The starting design was a nanobody that sat against its target, a BapA/Bap/LapF family prefix-like domain-containing protein from Acinetobacter ursingii, mainly through CDR2. All structures and effects on binding described here were computed and have not been tested experimentally.

Target: MPEIQIIAKASHAILSTTTAATTKLTEASVVLVKVPSTDVKSVLRDGTNAVVELKNGEKIIIQDFFSTQTATNNSLVFEDTPNKLMWAQFVDAQGNAINPVIYEPLNTVDPL

Starting nanobody, numbered sequentially along the chain: EVQLVESGGGLVQAGGSLRLSCVASGIDISSIGLAWYRQPPGNERDWVATIISALLMYADSVKGRFTVSRDNAKNTLYLQMNSLEPEDTATYYCWDDKNKIWGQGTLVTVSS

Predicted complex (target, then binder):
Amino acid sequence: MPEIQIIAKASHAILSTTTAATTKLTEASVVLVKVPSTDVKSVLRDGTNAVVELKNGEKIIIQDFFSTQTATNNSLVFEDTPNKLMWAQFVDAQGNAINPVIYEPLNTVDPL
Amino acid sequence: EVQLVESGGGLVQAGGSLRLSCVASGIDISSIGLAWYRQPPGNERDWVATIISALLMYADSVKGRFTVSRDNAKNTLYLQMNSLEPEDTATYYCWDDKNKIWGQGTLVTVSS
């Protein structure tokens, strides 16, 4: 299981560092999953949960990630290299759901 | 034993620039979350910036003026401070969130 860091958006503190398969969010967070986005098979929605399925068959469940059918105040980020983060997009600029999710490079000078 | 040692503080005119360094020993900075905090005279410590992997976060008061970075080969965290204002006067500390360790601090005084 890859390492996952949960960073609070309001305080900017690291709330959790874990290798557990399931993590529950308690506030608006950046979820940093230390695995390349190219190792991700899918990111699926299960109720309020985000389900990250890896190509090796492992699953990461992030509970309370979504607040509505398509809305979230949380960010899901993968680490392609220590210097390159990939931000999973669940909605387009018009607010329409994107399925499958797309990945955009995260700008290191434009924090979430 | 993990140690963090800040340097680079001093007296600088308003509008000027200064680069702070935080040299770590006893831990590899590439694997941890690091932050800069500052304590203005007679006040509490305030969060300034955080770096986790390639994720960079800044306090609103320093956005666009301060840049956090690291040199993994030198095991050193940097804070580049531009367009300094008298309100930036403080003792600056680096923080290792994993081990909960502060450095000793380096004083920055910005004169008008």

In CDR2, Ile52 lay against the target's Ile7 and Ile14, and Met57 against its Ile7, His12 and Pro111. Ser53 hydrogen-bonded to the target's Glu79, and both Ser53 and Ala54 bonded to the backbone of its Pro82. Framework Trp47 and CDR3 Asp97 met the target's His12 and Ile14, respectively.

The first variant put tyrosine in place of Leu55, isoleucine in place of Leu56 and phenylalanine in place of Tyr58, and modeled binding moved upward. Leu55 had only grazed a hydrophobic patch, whereas the larger tyrosine settled against the target's Ile7, Val30, Val109 and Leu112. Ile56 lost leucine's contact with the target's Thr108, and position 58 still had no steady partner. The pose shifted, letting the nanobody's Thr50 bond to the backbone of the target's His12. Fuller packing may have helped, though no swap was isolated. All three were carried forward.

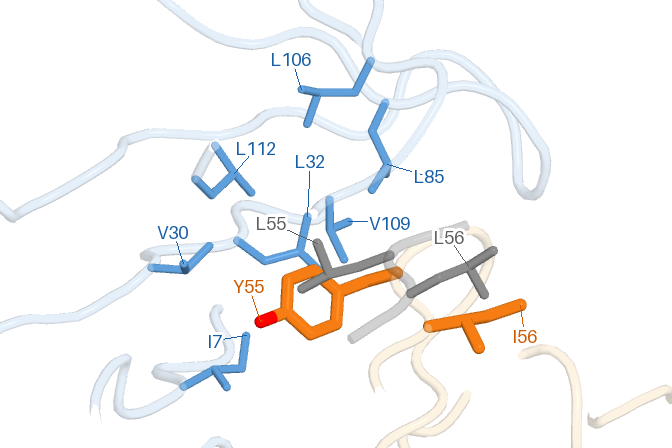
Tyrosine for Leu55 and isoleucine for Leu56 near the target's Ile7, Val30 and Val109, with old side chains gray, new ones orange and target residues blue. Here and below, any dashes link polar atoms that lie close in one sampled model; the text goes by what most predictions agree on, which may be fewer bonds.

With tyrosine in place of Met57, affinity was estimated to be far lower than that of the best design so far. Methionine had rested on the target's His12 and Val109, and the variant could not be placed reliably. A rigid ring may not have fitted among these particular neighbors.

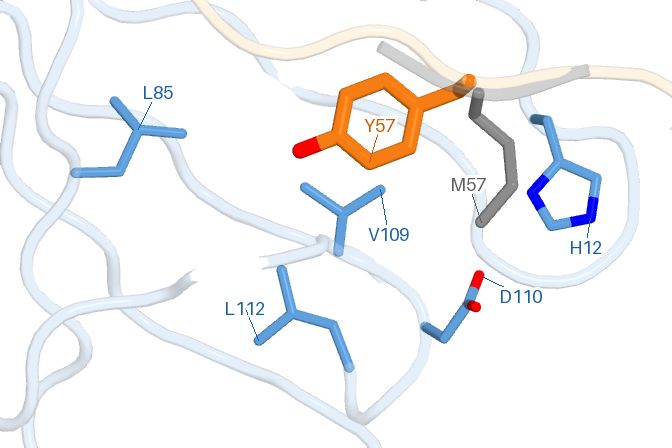
Tyrosine for Met57, overlaid on the earlier pose near the target's His12 and Val109.

Valine in place of Thr50, leucine in place of Ile52 and threonine in place of Ser53 made, by the model's reckoning, a much weaker binder. Its position on the target was uncertain. Valine lacks the hydroxyl that probably bonded to the target's His12 backbone, and the other swaps reshaped side chains facing its Ile7, Ile14 and Glu79. Even conservative changes may disturb a close fit.

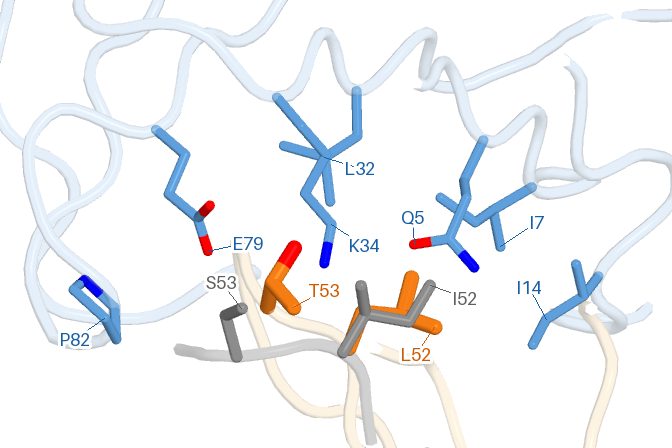
Leucine for Ile52 and threonine for Ser53, overlaid on the earlier pose near the target's Ile7, Ile14 and Glu79.

With valine in place of Ile52, isoleucine in place of Tyr55 and tyrosine in place of Met57, predicted binding rose. Val52 kept the target's Gln5, Ile7 and Ile14 but let go of Leu32, while Ile55 now lay on the target's Leu85 and Pro111. Tyr57 fitted against the target's Ile7, His12, Asp110 and Pro111, hydrogen-bonding to the Pro111 backbone. The nanobody's Ile56 gained backbone-to-backbone bonds with the target's Thr108 and Asp110, although Ala54 lost its bond to Pro82 and Lys63 its salt bridge to Asp110.

The same tyrosine had fared badly alone, so the smaller residues at 52 and 55 plausibly made room for it. This variant became the best design so far.

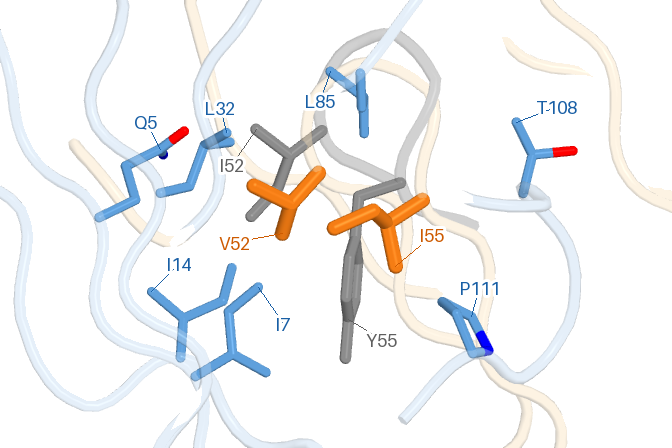
Isoleucine for Tyr55 and valine for Ile52 beside the target's Ile7, Ile14, Leu85 and Pro111.

Glutamine in place of Ile55 sent modeled binding sharply downward and left no trustworthy pose. Isoleucine had covered the target's Leu85 and Pro111, which offer an amide little to bond with. Since leucine and tyrosine had also been accommodated here, the site seemed to need a substantial nonpolar surface.

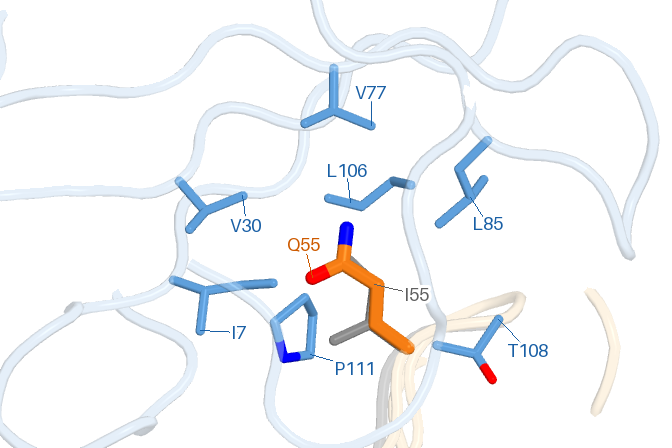
Glutamine for Ile55, overlaid on the earlier pose near the target's Leu85 and Pro111.

For aspartate in place of Ser30 and lysine in place of both Ser53 and Ile56, estimated affinity was far below that of the best design so far. No dependable complex emerged. Ser30 had only brushed the target's Lys34, but Ser53 had bonded to its Glu79 and Ile56 had paired with its backbone. Although lysine complements glutamate in charge, it may have been too long for serine's space.

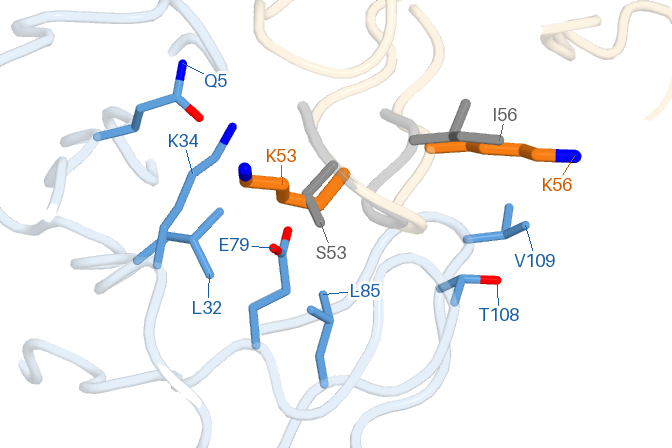
Lysines for Ser53 and Ile56, overlaid on the earlier pose near the target's Glu79 and Thr108.

The model judged a variant with leucine in place of Ile32, aspartate in place of Ser53 and threonine in place of Asp97 a far weaker binder. It found no convincing placement. Ile32 had been peripheral, and Asp97 had touched the target's Ile14. Aspartate at 53 would face the target's Glu79, making charge repulsion a plausible but unisolated cause.

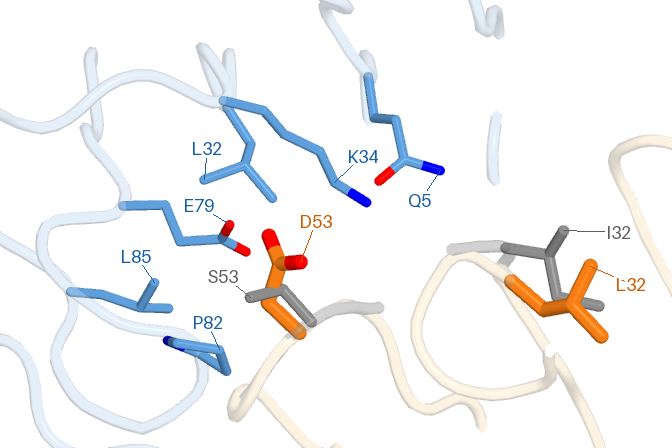
Aspartate for Ser53 and leucine for Ile32, overlaid on the earlier pose near the target's Gln5 and Glu79.

With methionine in place of Tyr57 and tyrosine in place of Phe58, predicted binding fell steeply and the pose became doubtful. Tyr57 had reached the target's Pro111 backbone, and Phe58 had leaned on its Val109. Both swaps restored starting residues, suggesting that the rearranged loop now relied on one or both replacements.

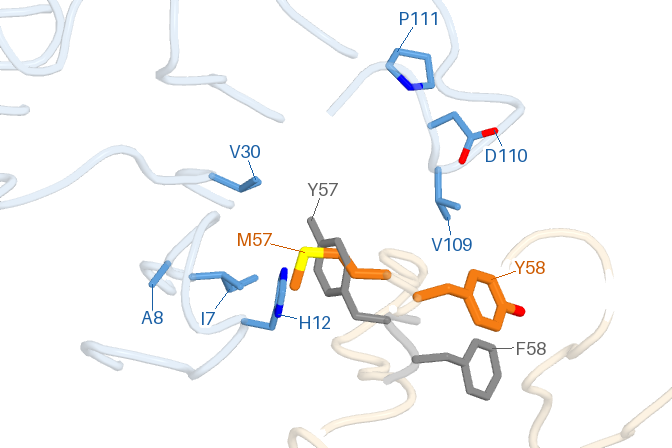
Methionine for Tyr57 and tyrosine for Phe58 near the target's His12, Val109 and Pro111.

Serine in place of Gly33, with asparagine in place of both Leu34 and Ser53, moved computed binding far downward. The model could not settle on an arrangement. Gly33 and Leu34 had barely reached the target's Ile14, so changing them may have affected the nanobody's own packing, while asparagine may have upset the bond to the target's Glu79.

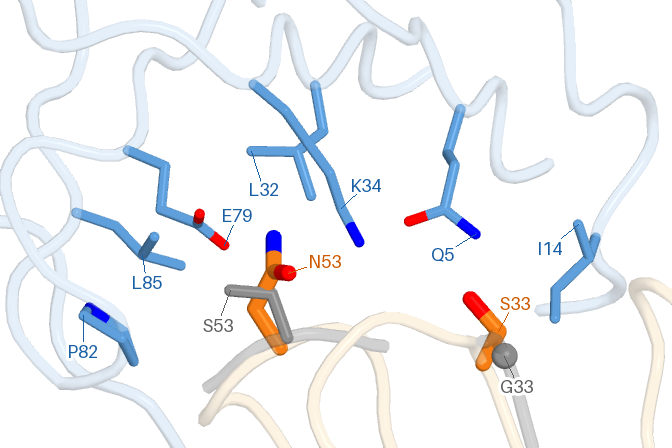
Asparagine for Ser53 and serine for Gly33, overlaid on the earlier pose near the target's Ile14 and Glu79.

With histidine in place of Ile32, affinity was estimated to be higher than that of the best design so far. Isoleucine had skimmed the target's Gln5, and histidine had no lasting contact at all, so the contacts did not explain the gain. The swap was kept.

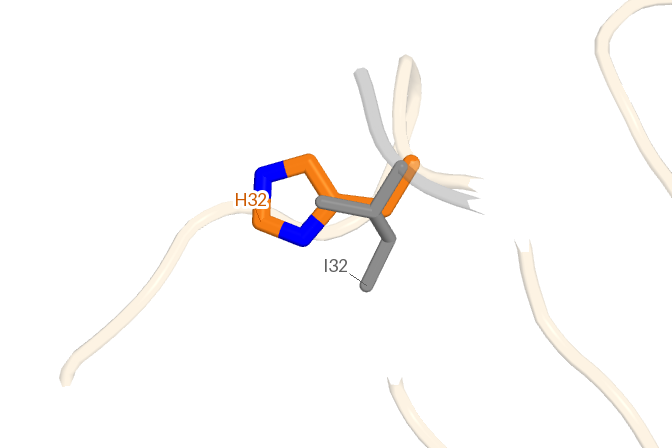
Histidine for Ile32, with no target residue close enough to be drawn.

Histidine in place of Ser53, phenylalanine in place of Ile56 and methionine in place of Phe58 gave a much weaker predicted binder, with no reliable pose. The old residues had bonded to the target's Glu79, Thr108 and Asp110. Backbone bonds like those of Ile56 and Phe58 depend on loop shape, which new side chains could have altered.

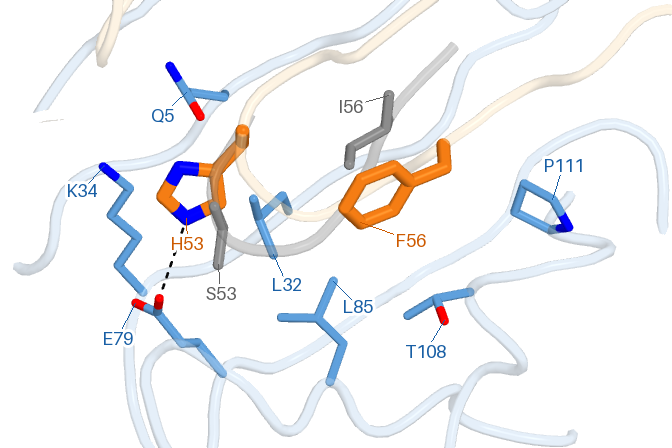
Histidine for Ser53 and phenylalanine for Ile56 near the target's Glu79 and Thr108.

With tyrosine in place of Val52, proline in place of Ile55 and phenylalanine in place of Tyr57, modeled binding dropped heavily. The docking was unresolved. Tyrosine could have crowded the target's Ile7 and Ile14, proline constrains the backbone, and phenylalanine lacks the hydroxyl that likely reached the target's Pro111. Any of these might have mattered.

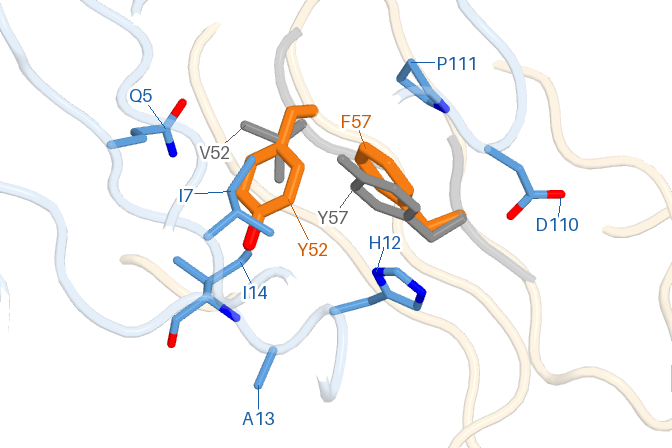
Phenylalanine for Tyr57 and tyrosine for Val52, overlaid on the earlier pose near the target's Ile7, Ile14 and Pro111.

Lysine in place of Tyr57 pushed predicted binding well downward, leaving the pose in doubt. Despite the target's nearby Asp110, a flexible charged chain apparently could not substitute for a ring fitted among its Ile7, His12 and Pro111.

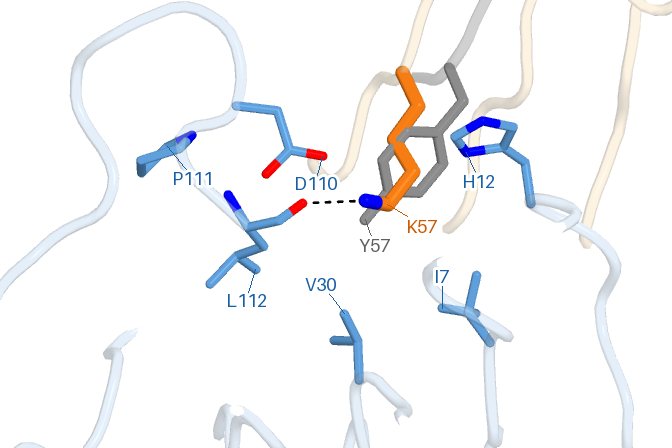
Lysine for Tyr57 near the target's Ile7, His12, Asp110 and Pro111.

For isoleucine in place of Val52, methionine in place of Tyr57 and tyrosine in place of Phe58, estimated affinity was far lower. Again no credible complex formed in the model. Restoring the larger residue facing the target's Ile7 and Ile14 did not rescue the reversions at 57 and 58.

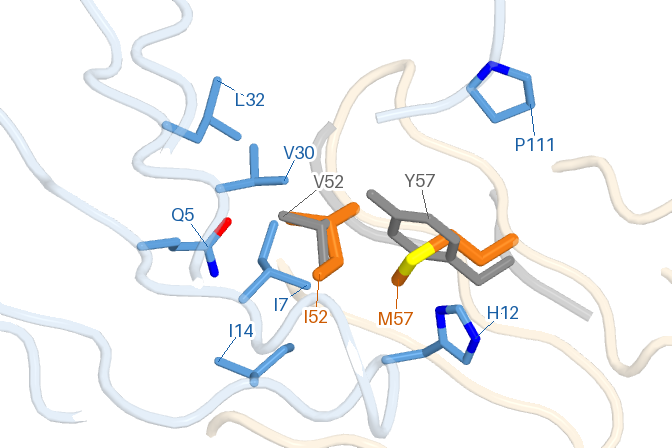
Methionine for Tyr57 and isoleucine for Val52 near the target's Ile7, His12 and Ile14.

By the model's reckoning, histidine in place of Ser53 with leucine in place of Tyr57 made a far weaker binder, whose orientation was unclear. The swaps removed the side chains that had bonded to the target's Glu79 and Pro111, and leucine's hydrophobicity was evidently not enough to compensate.

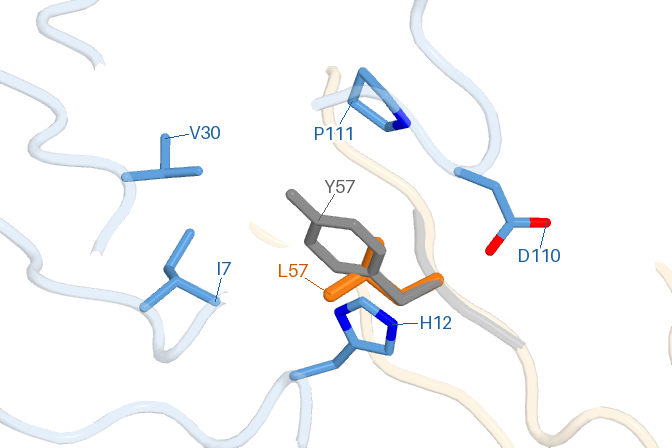
Leucine for Tyr57, overlaid on the earlier pose near the target's His12 and Pro111.

With glutamate in place of Asp97 and arginine in place of Lys98, predicted binding rose. Glu97 still touched the target's Ile14 and added a hydrogen bond to its Thr17. Arg98 preserved lysine's salt bridge with the target's Glu3 and also rested on Thr17. Longer side chains of unchanged charge seemed to extend CDR3's reach, and both were kept.

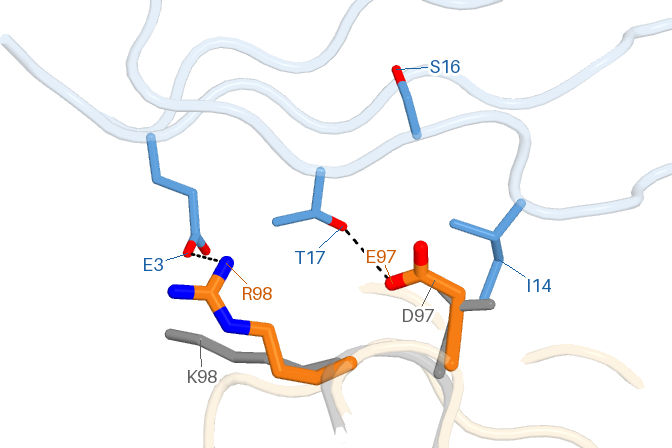
Glutamate for Asp97 and arginine for Lys98 beside the target's Glu3, Ile14 and Thr17.

That variant was the best overall, with a confidently modeled interface and predicted binding far above the start. It carried His32, Val52, Ile55, Ile56, Tyr57, Phe58, Glu97 and Arg98.

Final nanobody: EVQLVESGGGLVQAGGSLRLSCVASGIDISSHGLAWYRQPPGNERDWVATIVSAIIYFADSVKGRFTVSRDNAKNTLYLQMNSLEPEDTATYYCWDERNKIWGQGTLVTVSS

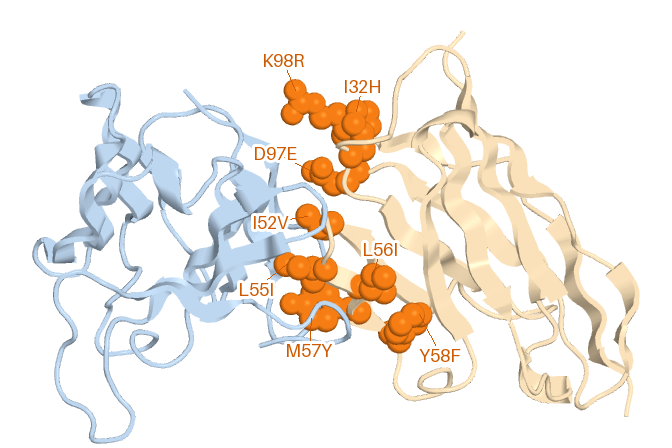
The final complex, with the target pale blue, the nanobody pale orange and side chains that differ from the start as orange spheres.

The predictions favor a binder built around a closely fitted CDR2. They favor compact hydrophobic residues at 52, against the target's Ile7 and Ile14, and at 55, against its Leu85 and Pro111. Given those neighbors, tyrosine suits 57, while Ile56 and Phe58 hold the backbone against the target's Thr108 to Asp110. Small hydroxyl residues suit 50 and 53, facing the target's His12 backbone and Glu79, although neither was changed alone. In CDR3, a long acidic residue at 97 and a long basic one at 98 reach the target's Thr17 and Glu3. The predictions argue against a polar amide at 55, against bulk or charge at 53, and against replacing Tyr57 once the loop is fitted around it.